An asparagine in a surface loop, beside a helical patch rich in alanine and leucine, marks the site considered here on the tail terminator from Alphaproteobacteria. An 89-residue minibinder meets it with its second strand and second helix. All structures and binding outcomes here come from computation, and none from measurement.

Target sequence: MSSLAVKTAVRARLTALWDPVNAAIREPNRSFDPQGRPWIDIRFPGAGADRADIGDAENPLWNEVGAFMVDVYIPAGDGPDLADALAEAAAAIFQGREFDGVECRNRLPGQSGERAPEGMQGAWWGVSFGIGYRYQSIGSP

Starting binder: SVFEYENGYKGITVTIIEDGIILKVKLELDKEGKIVYVELTIIDSKGRVKKYEFTIKASLDEVLEKLKKKTDSRALLIILRYNVKRLQQ

Backbone model:
Amino acid sequence: MSSLAVKTAVRARLTALWDPVNAAIREPNRSFDPQGRPWIDIRFPGAGADRADIGDAENPLWNEVGAFMVDVYIPAGDGPDLADALAEAAAAIFQGREFDGVECRNRLPGQSGERAPEGMQGAWWGVSFGIGYRYQSIGSP
Amino acid sequence: SVFEYENGYKGITVTIIEDGIILKVKLELDKEGKIVYVELTIIDSKGRVKKYEFTIKASLDEVLEKLKKKTDSRALLIILRYNVKRLQQ
């Protein structure tokens, strides 16, 4: 599971750099009504931590390596282009960027197609992609 | 952002980041939904700013064709078309 530090940094970067005119940001475990507009979320499917150094048992250096997924949704029925464009704009916020100790890597493949996202009414077209990352920390993972 | 002026005109600003470049478009619409002002701002990865302004009374398609001459960003044009069409409704 991705650390609190990574989740916080990734969500803060999206909030800071994403123009909400283009799509609303859905926060997990909150009520959300997109009002027929495009929307975007981030999922953290998992991570592992490995010790990165040798010899300092009291202050070990840890590498967290994982991925987060970015999901873009538009109302179904109008083709794929808007979702693809929004996904490109979202990927540019993260791909190859470093912030708050999070080193984002290349984009990972995701899925596209008609979706029924949990807790959402109506039909949606979704485009997803992943971002691999490394996060280095001192002490317990 | 979306803004409605006292005279019934509407404004919208759309921003994306692409390859470390900030692309921002500001548009103003008259009461009939015609585009009367367009400003494209491009801020490159070194912070250098270029601005292009059009005082025009034009359709969305005409504006998008003018913007294509100043930027290669297909994502910006697709996103802008959607946002302007939504505002014209």
């Amino acid at each position: 599971m991705s650390s609190l530090a990574v989740k916080t940094a990734v969500r803060a970067r999206l909030t800071a750099l994403w123009d909400p005119v283009n799509a609303a940001i859905r926060e997990p475990n909150r009520s959300f009504d997109p009002q027929g507009r495009p929307w975007i979320d981030i999922r953290f499917p998992g991570a592992g931590a490995d010790r990165a150094d040798i010899g300092d048992a009291e202050n070990p250096l840890w590498n967290e390596v994982g991925a987060f997924m970015v999901d873009v949704y538009i109302p179904a029925g109008d083709g794929p282009d808007l979702a693809d464009a929004l996904a490109e704009a979202a990927a540019a916020i993260f791909q190859g960027r470093e912030f708050d100790g999070v080193e984002c890597r290349n984009r990972l493949p995701g899925q596209s197609g008609e979706r029924a996202p949990e807790g959402m009414q109506g039909a949606w077209w979704g485009v997803s992609f992943g971002i691999g990352y490394r996060y280095q920390s001192i002490g317990s993972p | 952002s979306v803004f409605e002026y006292e005279n019934g005109y509407k404004g919208i600003t759309v921003t994306i980041i692409e390859d470390g470049i900030i692309l921002k478009v500001k548009l103003e619409l008259d009461k009939e939904g015609k585009i009367v002002y367009v400003e494209l701002t491009i801020i490159d990865s070194k912070g250098r700013v270029k601005k292009y302004e059009f005082t025009i009374k034009a359709s969305l398609d005409e504006v998008l064709e003018k913007l294509k001459k100043k930027t290669d960003s297909r994502a910006l044009l697709i996103i802008l078309r959607y946002n302007v069409k939504r505002l014209q409704q």

Each variant is made from, and compared with, the parent sequence, meaning the best binder so far.

Binder Asn83, in helix 2, hydrogen-bonds to target Asn22. Is the N83S variant predicted to be the better binder?

No, it is predicted to be worse, and the edit is dropped. Ser83 only grazes target Val21, probably because serine is too short to reach the Asn22 amide.

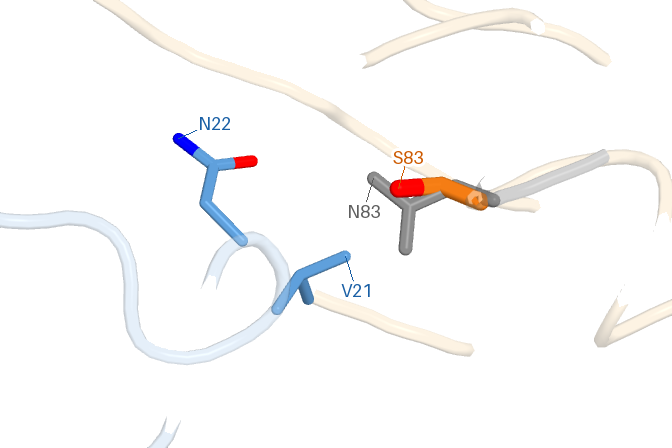
N83S is shown with target Val21 and Asn22, with the old side chain in gray, the new in orange and target residues in blue. Dashes in these pictures mark polar contacts in a single prediction; the text goes by what most predictions agree on, which may be fewer bonds.

On binder strand 2, Val14 brushes target Asp19, Val21 and Asn22, Ile17 rests on target Leu17, and Glu18 skims target Ala92. In helix 2, Ile78 lies against target Asp81, Leu82 and Ala85. Is V14D+I17Y+E18L+I78V better, worse or a tie?

Far worse, by prediction, so the parent sequence stays. The variant cannot be placed reliably on the target. Resizing both isoleucines may spoil the fit, but no single edit can be blamed.

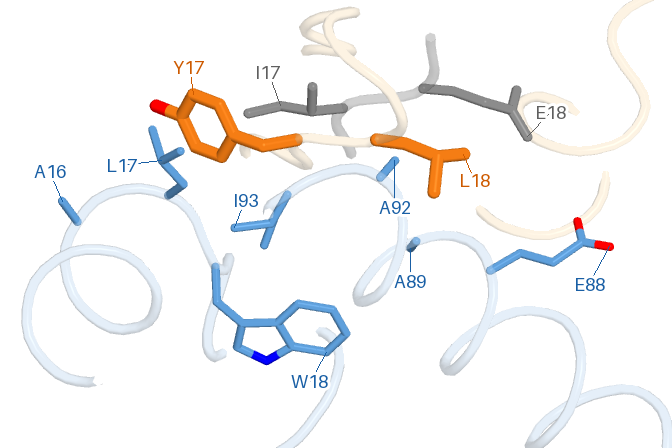
I17Y+E18L is laid onto the earlier design's pose, near target Leu17, Ala89 and Ala92.

Binder Gly20, in a loop, lightly touches target Arg97, while binder Asn83 bonds to target Asn22. Does G20P+N83R damage binding?

It does: predicted binding suffers greatly, and neither edit is kept. No dependable bound arrangement emerges. Proline may constrain the loop, and arginine may be too long to replace the asparagine's hydrogen bond.

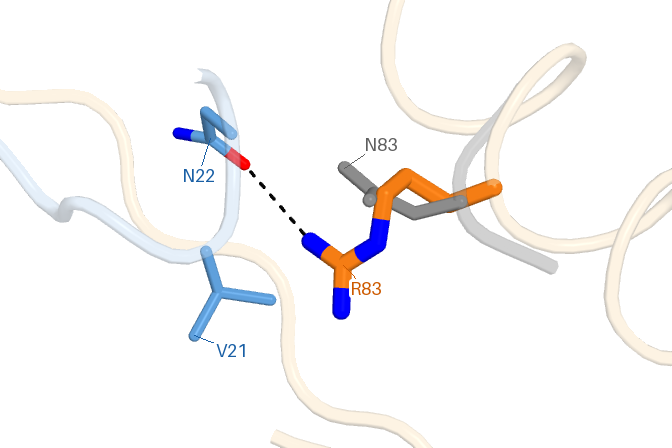
N83R is shown with target Val21 and Asn22.

Binder Val14 sits at the edge of target Asp19, Val21 and Asn22, and binder loop residue Asp72 has no lasting target contact. Could V14M+D72S boost affinity?

Yes, binding is predicted to improve, and both edits enter the parent sequence. Met14 touches the same residues just as lightly, and Ser72 still has no steady partner. The contacts do not explain the gain or show which edit supplies it.

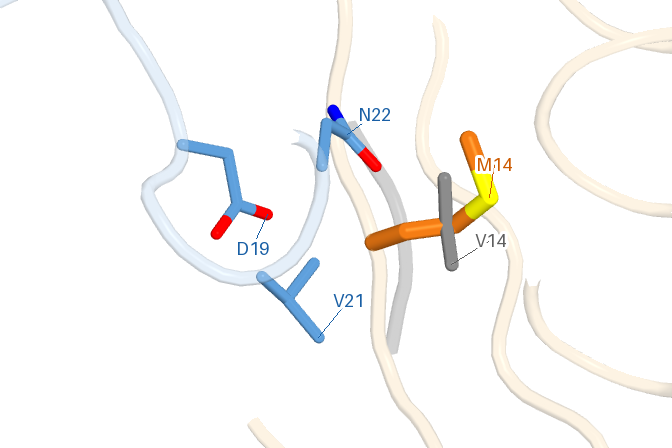
V14M is shown with target Asp19, Val21 and Asn22.

Binder Thr15, on strand 2, hydrogen-bonds through its backbone to target Asp19 and Asn22 and leans on Asp19. If T15R were made, would binding suffer?

No, modelled binding improves, and the edit is carried forward. Arg15 keeps those contacts and adds hydrogen bonds to the backbone of target Ala16 and Leu17. Binder Arg86 also settles against target Arg37. The long side chain of Arg15 probably brings its hydrogen-bond donors to carbonyl oxygens that threonine cannot reach.

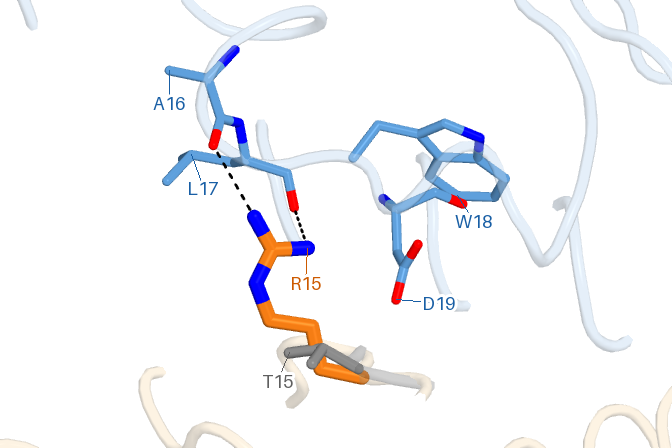
T15R is shown with target Ala16, Leu17, Trp18 and Asp19.

Binder Met14 makes only glancing contact with target Asp19, Val21 and Asn22. Is M14S predicted to give the better binder?

No, the prediction is worse, and methionine stays. Ser14 hydrogen-bonds to target Asn22 and binder Arg86 to the backbone of target Val21, but binder Arg15 loses its bond to target Ala16. That loss may outweigh the new bonds, which must compete with water.

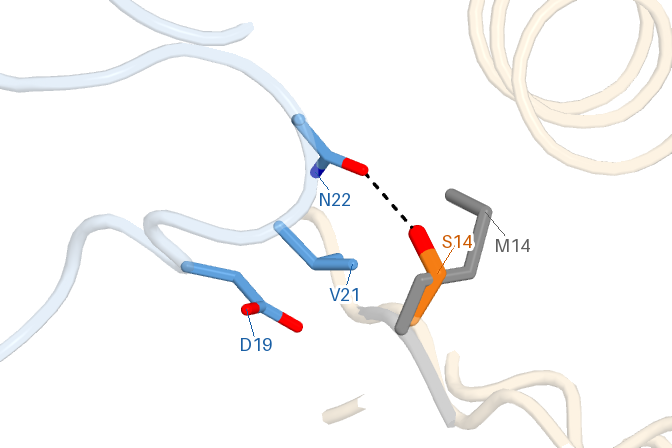
M14S is shown with target Asp19, Val21 and Asn22.

Binder Glu18 and Gly20 graze target Ala92 and Arg97, respectively. In helix 2, Ala75 rests on target Ala85, and Tyr82 on target Pro38 and Leu82. Would you call E18R+G20D+A75R+Y82K better, worse or tied?

Much worse in the prediction, and all the edits are discarded. No trustworthy complex is found. Charged side chains plausibly suit the nonpolar patch under the helix poorly, though the effects cannot be separated.

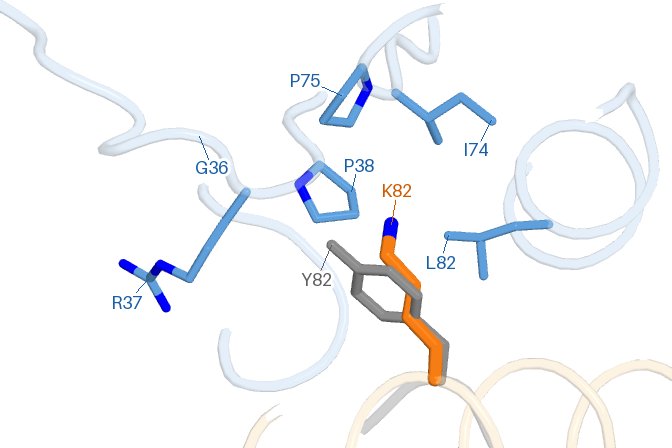
Y82K is laid onto the earlier design's pose, near target Arg37, Pro38 and Leu82.

Binder Arg15 bonds to target Ala16, Leu17, Asp19 and Asn22, while Ile79 in helix 2 nestles against target Asn22, Ala85 and Leu86. Does R15I+I79Y harm binding?

It does, severely by prediction, and the parent sequence stands. The variant's position on the target is uncertain. Isoleucine cannot make arginine's side-chain hydrogen bonds, and tyrosine may be too bulky at 79; either could contribute.

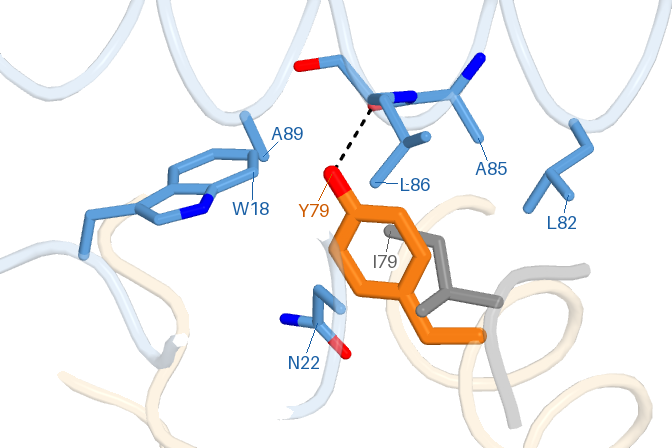
I79Y is shown with target Trp18, Asn22, Ala85 and Leu86.

Binder Thr13, on strand 2, skims target Asp19 and Val21, and binder Ile78 covers target Asp81, Leu82 and Ala85. Could T13F+I78Y strengthen binding?

No, it is expected to reduce binding sharply, and it is set aside. Phe13 keeps the same faint contacts, while Tyr78 loses target Leu82. Binder Arg15 now leans on target Leu17, and binder Glu18 approaches the like-charged target Glu88. Poorer packing and repulsion are possible causes, with neither edit tested alone.

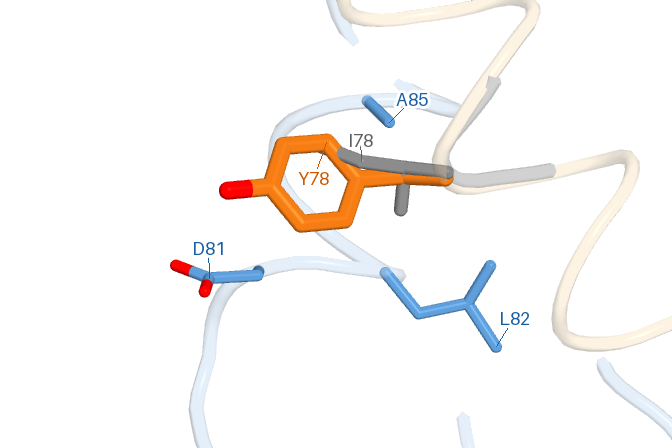
I78Y is shown with target Asp81, Leu82 and Ala85.

Binder Ile16, on strand 2, presses against target Ala89. Would binding suffer with I16S?

Yes, computed binding falls a long way, so isoleucine stays. Ser16 hardly reaches target Ala89. A small polar side chain probably leaves this hydrophobic spot uncovered.

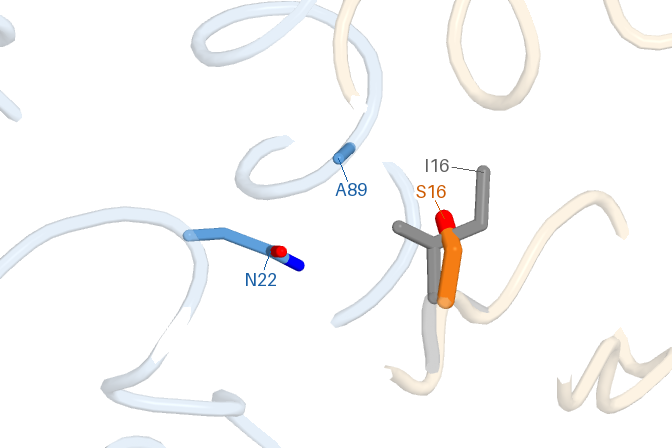
I16S is shown with target Asn22 and Ala89.

Binder Met14 lies loosely beside target Asp19, Val21 and Asn22. Is the M14I variant predicted to bind better?

No, it is predicted to be far worse and is not kept. Ile14 makes the same light contacts, but binder Arg15 loses its bond to target Ala16, and binder Asn83 its bond to target Asn22. As with serine, the effect looks indirect: methionine may help position other binder residues.

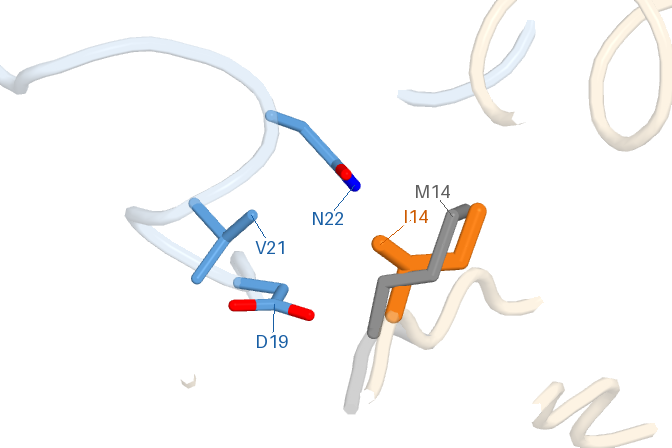
M14I is shown with target Asp19, Val21 and Asn22.

The side chain of binder Arg15 reaches the backbone of target Ala16 and Leu17, and binder Ile79 fits against target Asn22, Ala85 and Leu86. Does R15M+I79Q come out better, worse or level?

Far worse, as modelled, leaving the parent sequence unchanged. There is no reliable complex to inspect. Methionine lacks arginine's donors and glutamine puts a polar group on a largely nonpolar surface, so both may cost something.

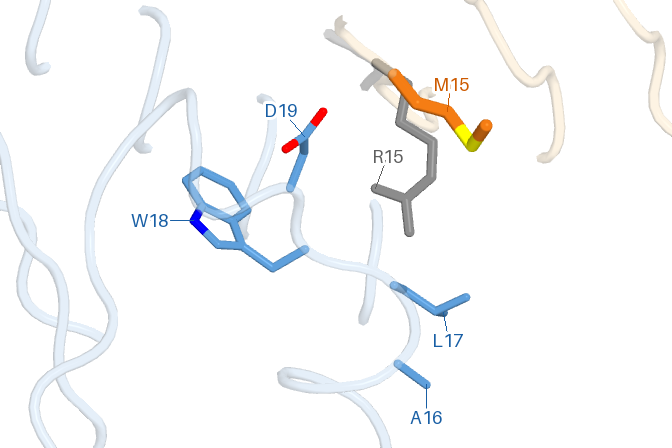
R15M is laid onto the earlier design's pose, near target Ala16, Leu17, Trp18 and Asp19.

Binder Ile79 spans target Asn22 in the loop and target Ala85 and Leu86 in a helix. Does I79G alone damage binding?

It does: predicted binding drops steeply, and isoleucine is retained. No convincing docked structure results. Glycine removes the packing side chain and may also loosen the binder's helix.

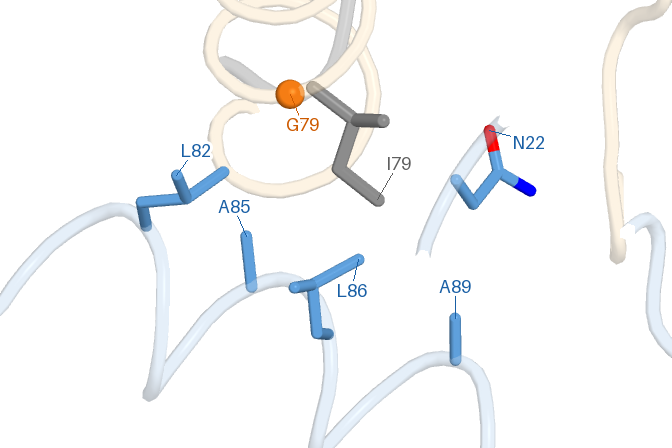
I79G is shown with target Asn22, Ala85 and Leu86.

Binder Ser1 on strand 1 and Thr13 on strand 2 both brush target Asp19 and Val21. Binder Ile21 on strand 3 has no steady target contact, and binder Ala75 sits on target Ala85. Could S1G+T13S+I21N+A75P raise affinity?

Yes, binding is expected to improve, and this variant becomes the parent sequence. Gly1 grazes only target Val21, Ser13 keeps its light contacts, and Asn21 still has no steady partner. Pro75 lies against target Glu88 as well as Ala85, and binder Ile17 gains packing with target Ala92. The broader packing may explain the gain, but no edit can take the credit alone.

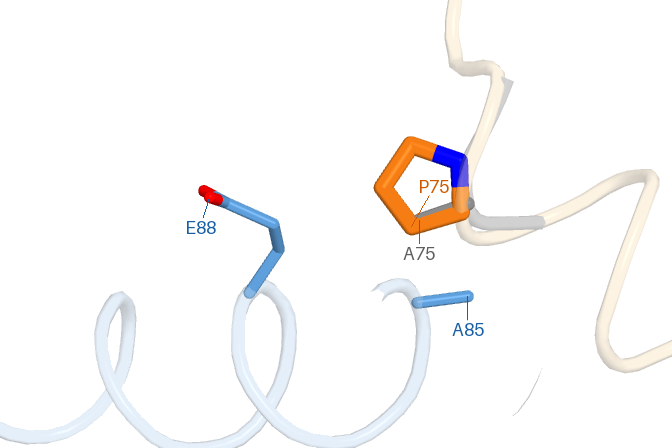
A75P is shown with target Ala85 and Glu88.

Binder Ile16 meets target Ala89, and binder Ile79 meets target Asn22, Ala85 and Leu86. If I16M+I79R were made, would binding suffer?

Yes, heavily according to the prediction, and both edits are dropped. The variant finds no well-defined seat on the target. Burying a long, charged arginine at 79 is a plausible cause, though Met16 may contribute.

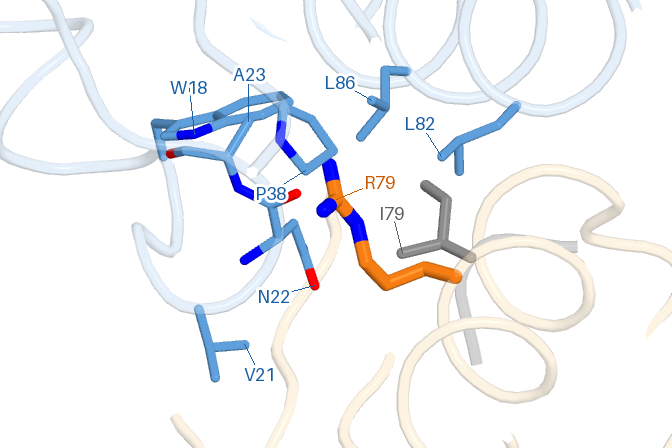
I79R is laid onto the earlier design's pose, near target Trp18, Asn22, Leu82 and Leu86.

Binder Glu18 only just touches target Ala92. Is the E18A variant predicted to be the better binder?

No, it is predicted to be comparable, and the parent sequence is kept. Ala18 has no steady target contact, which suggests the glutamate contributes little. Binder Arg15 gains a salt bridge to target Asp19, without an evident net benefit.

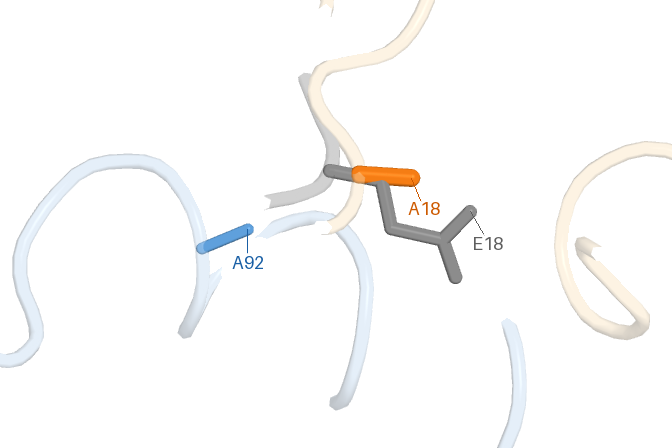
E18A is shown with target Ala92.

The best design overall carries S1G+T13S+V14M+T15R+I21N+D72S+A75P. It is predicted to bind far better than the starting binder, with a confidently modelled interface.

Final binder: GVFEYENGYKGISMRIIEDGNILKVKLELDKEGKIVYVELTIIDSKGRVKKYEFTIKASLDEVLEKLKKKTSSRPLLIILRYNVKRLQQ

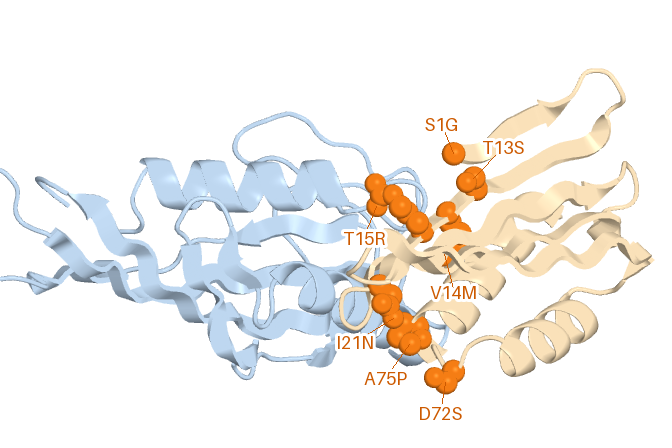
The whole final complex is shown with the target in pale blue, the binder in pale orange and side chains that differ from the start as orange spheres.

The predictions favor a binder that hydrogen-bonds along the target's Asn22 loop and covers the neighboring helices with nonpolar side chains. On binder strand 2, they favor arginine at 15, whose backbone bonds to target Asp19 and Asn22 while its side chain reaches the backbone of target Ala16 and Leu17. Binder Ile12, Ile16 and Ile17 cover target Val21, Ala89 and Ala92, respectively, although only Ile16 is tested alone. Methionine is preferred to serine or isoleucine at 14 despite its faint contacts, whereas position 18 tolerates alanine.

On binder helix 2, the predictions favor isoleucine at 78 and 79 over target Leu82, Ala85 and Leu86, and asparagine at 83 to pair with target Asn22. Binder Tyr82 covers target Pro38 and Leu82, and binder Pro75 meets target Ala85 and Glu88, though the evidence at 75, 78 and 82 comes only from combined edits. The predictions argue against shrinking binder Ile16, Ile79 or Asn83 and, less directly, against placing aromatic bulk at 78 or 79 or new charges on the helix's packing face.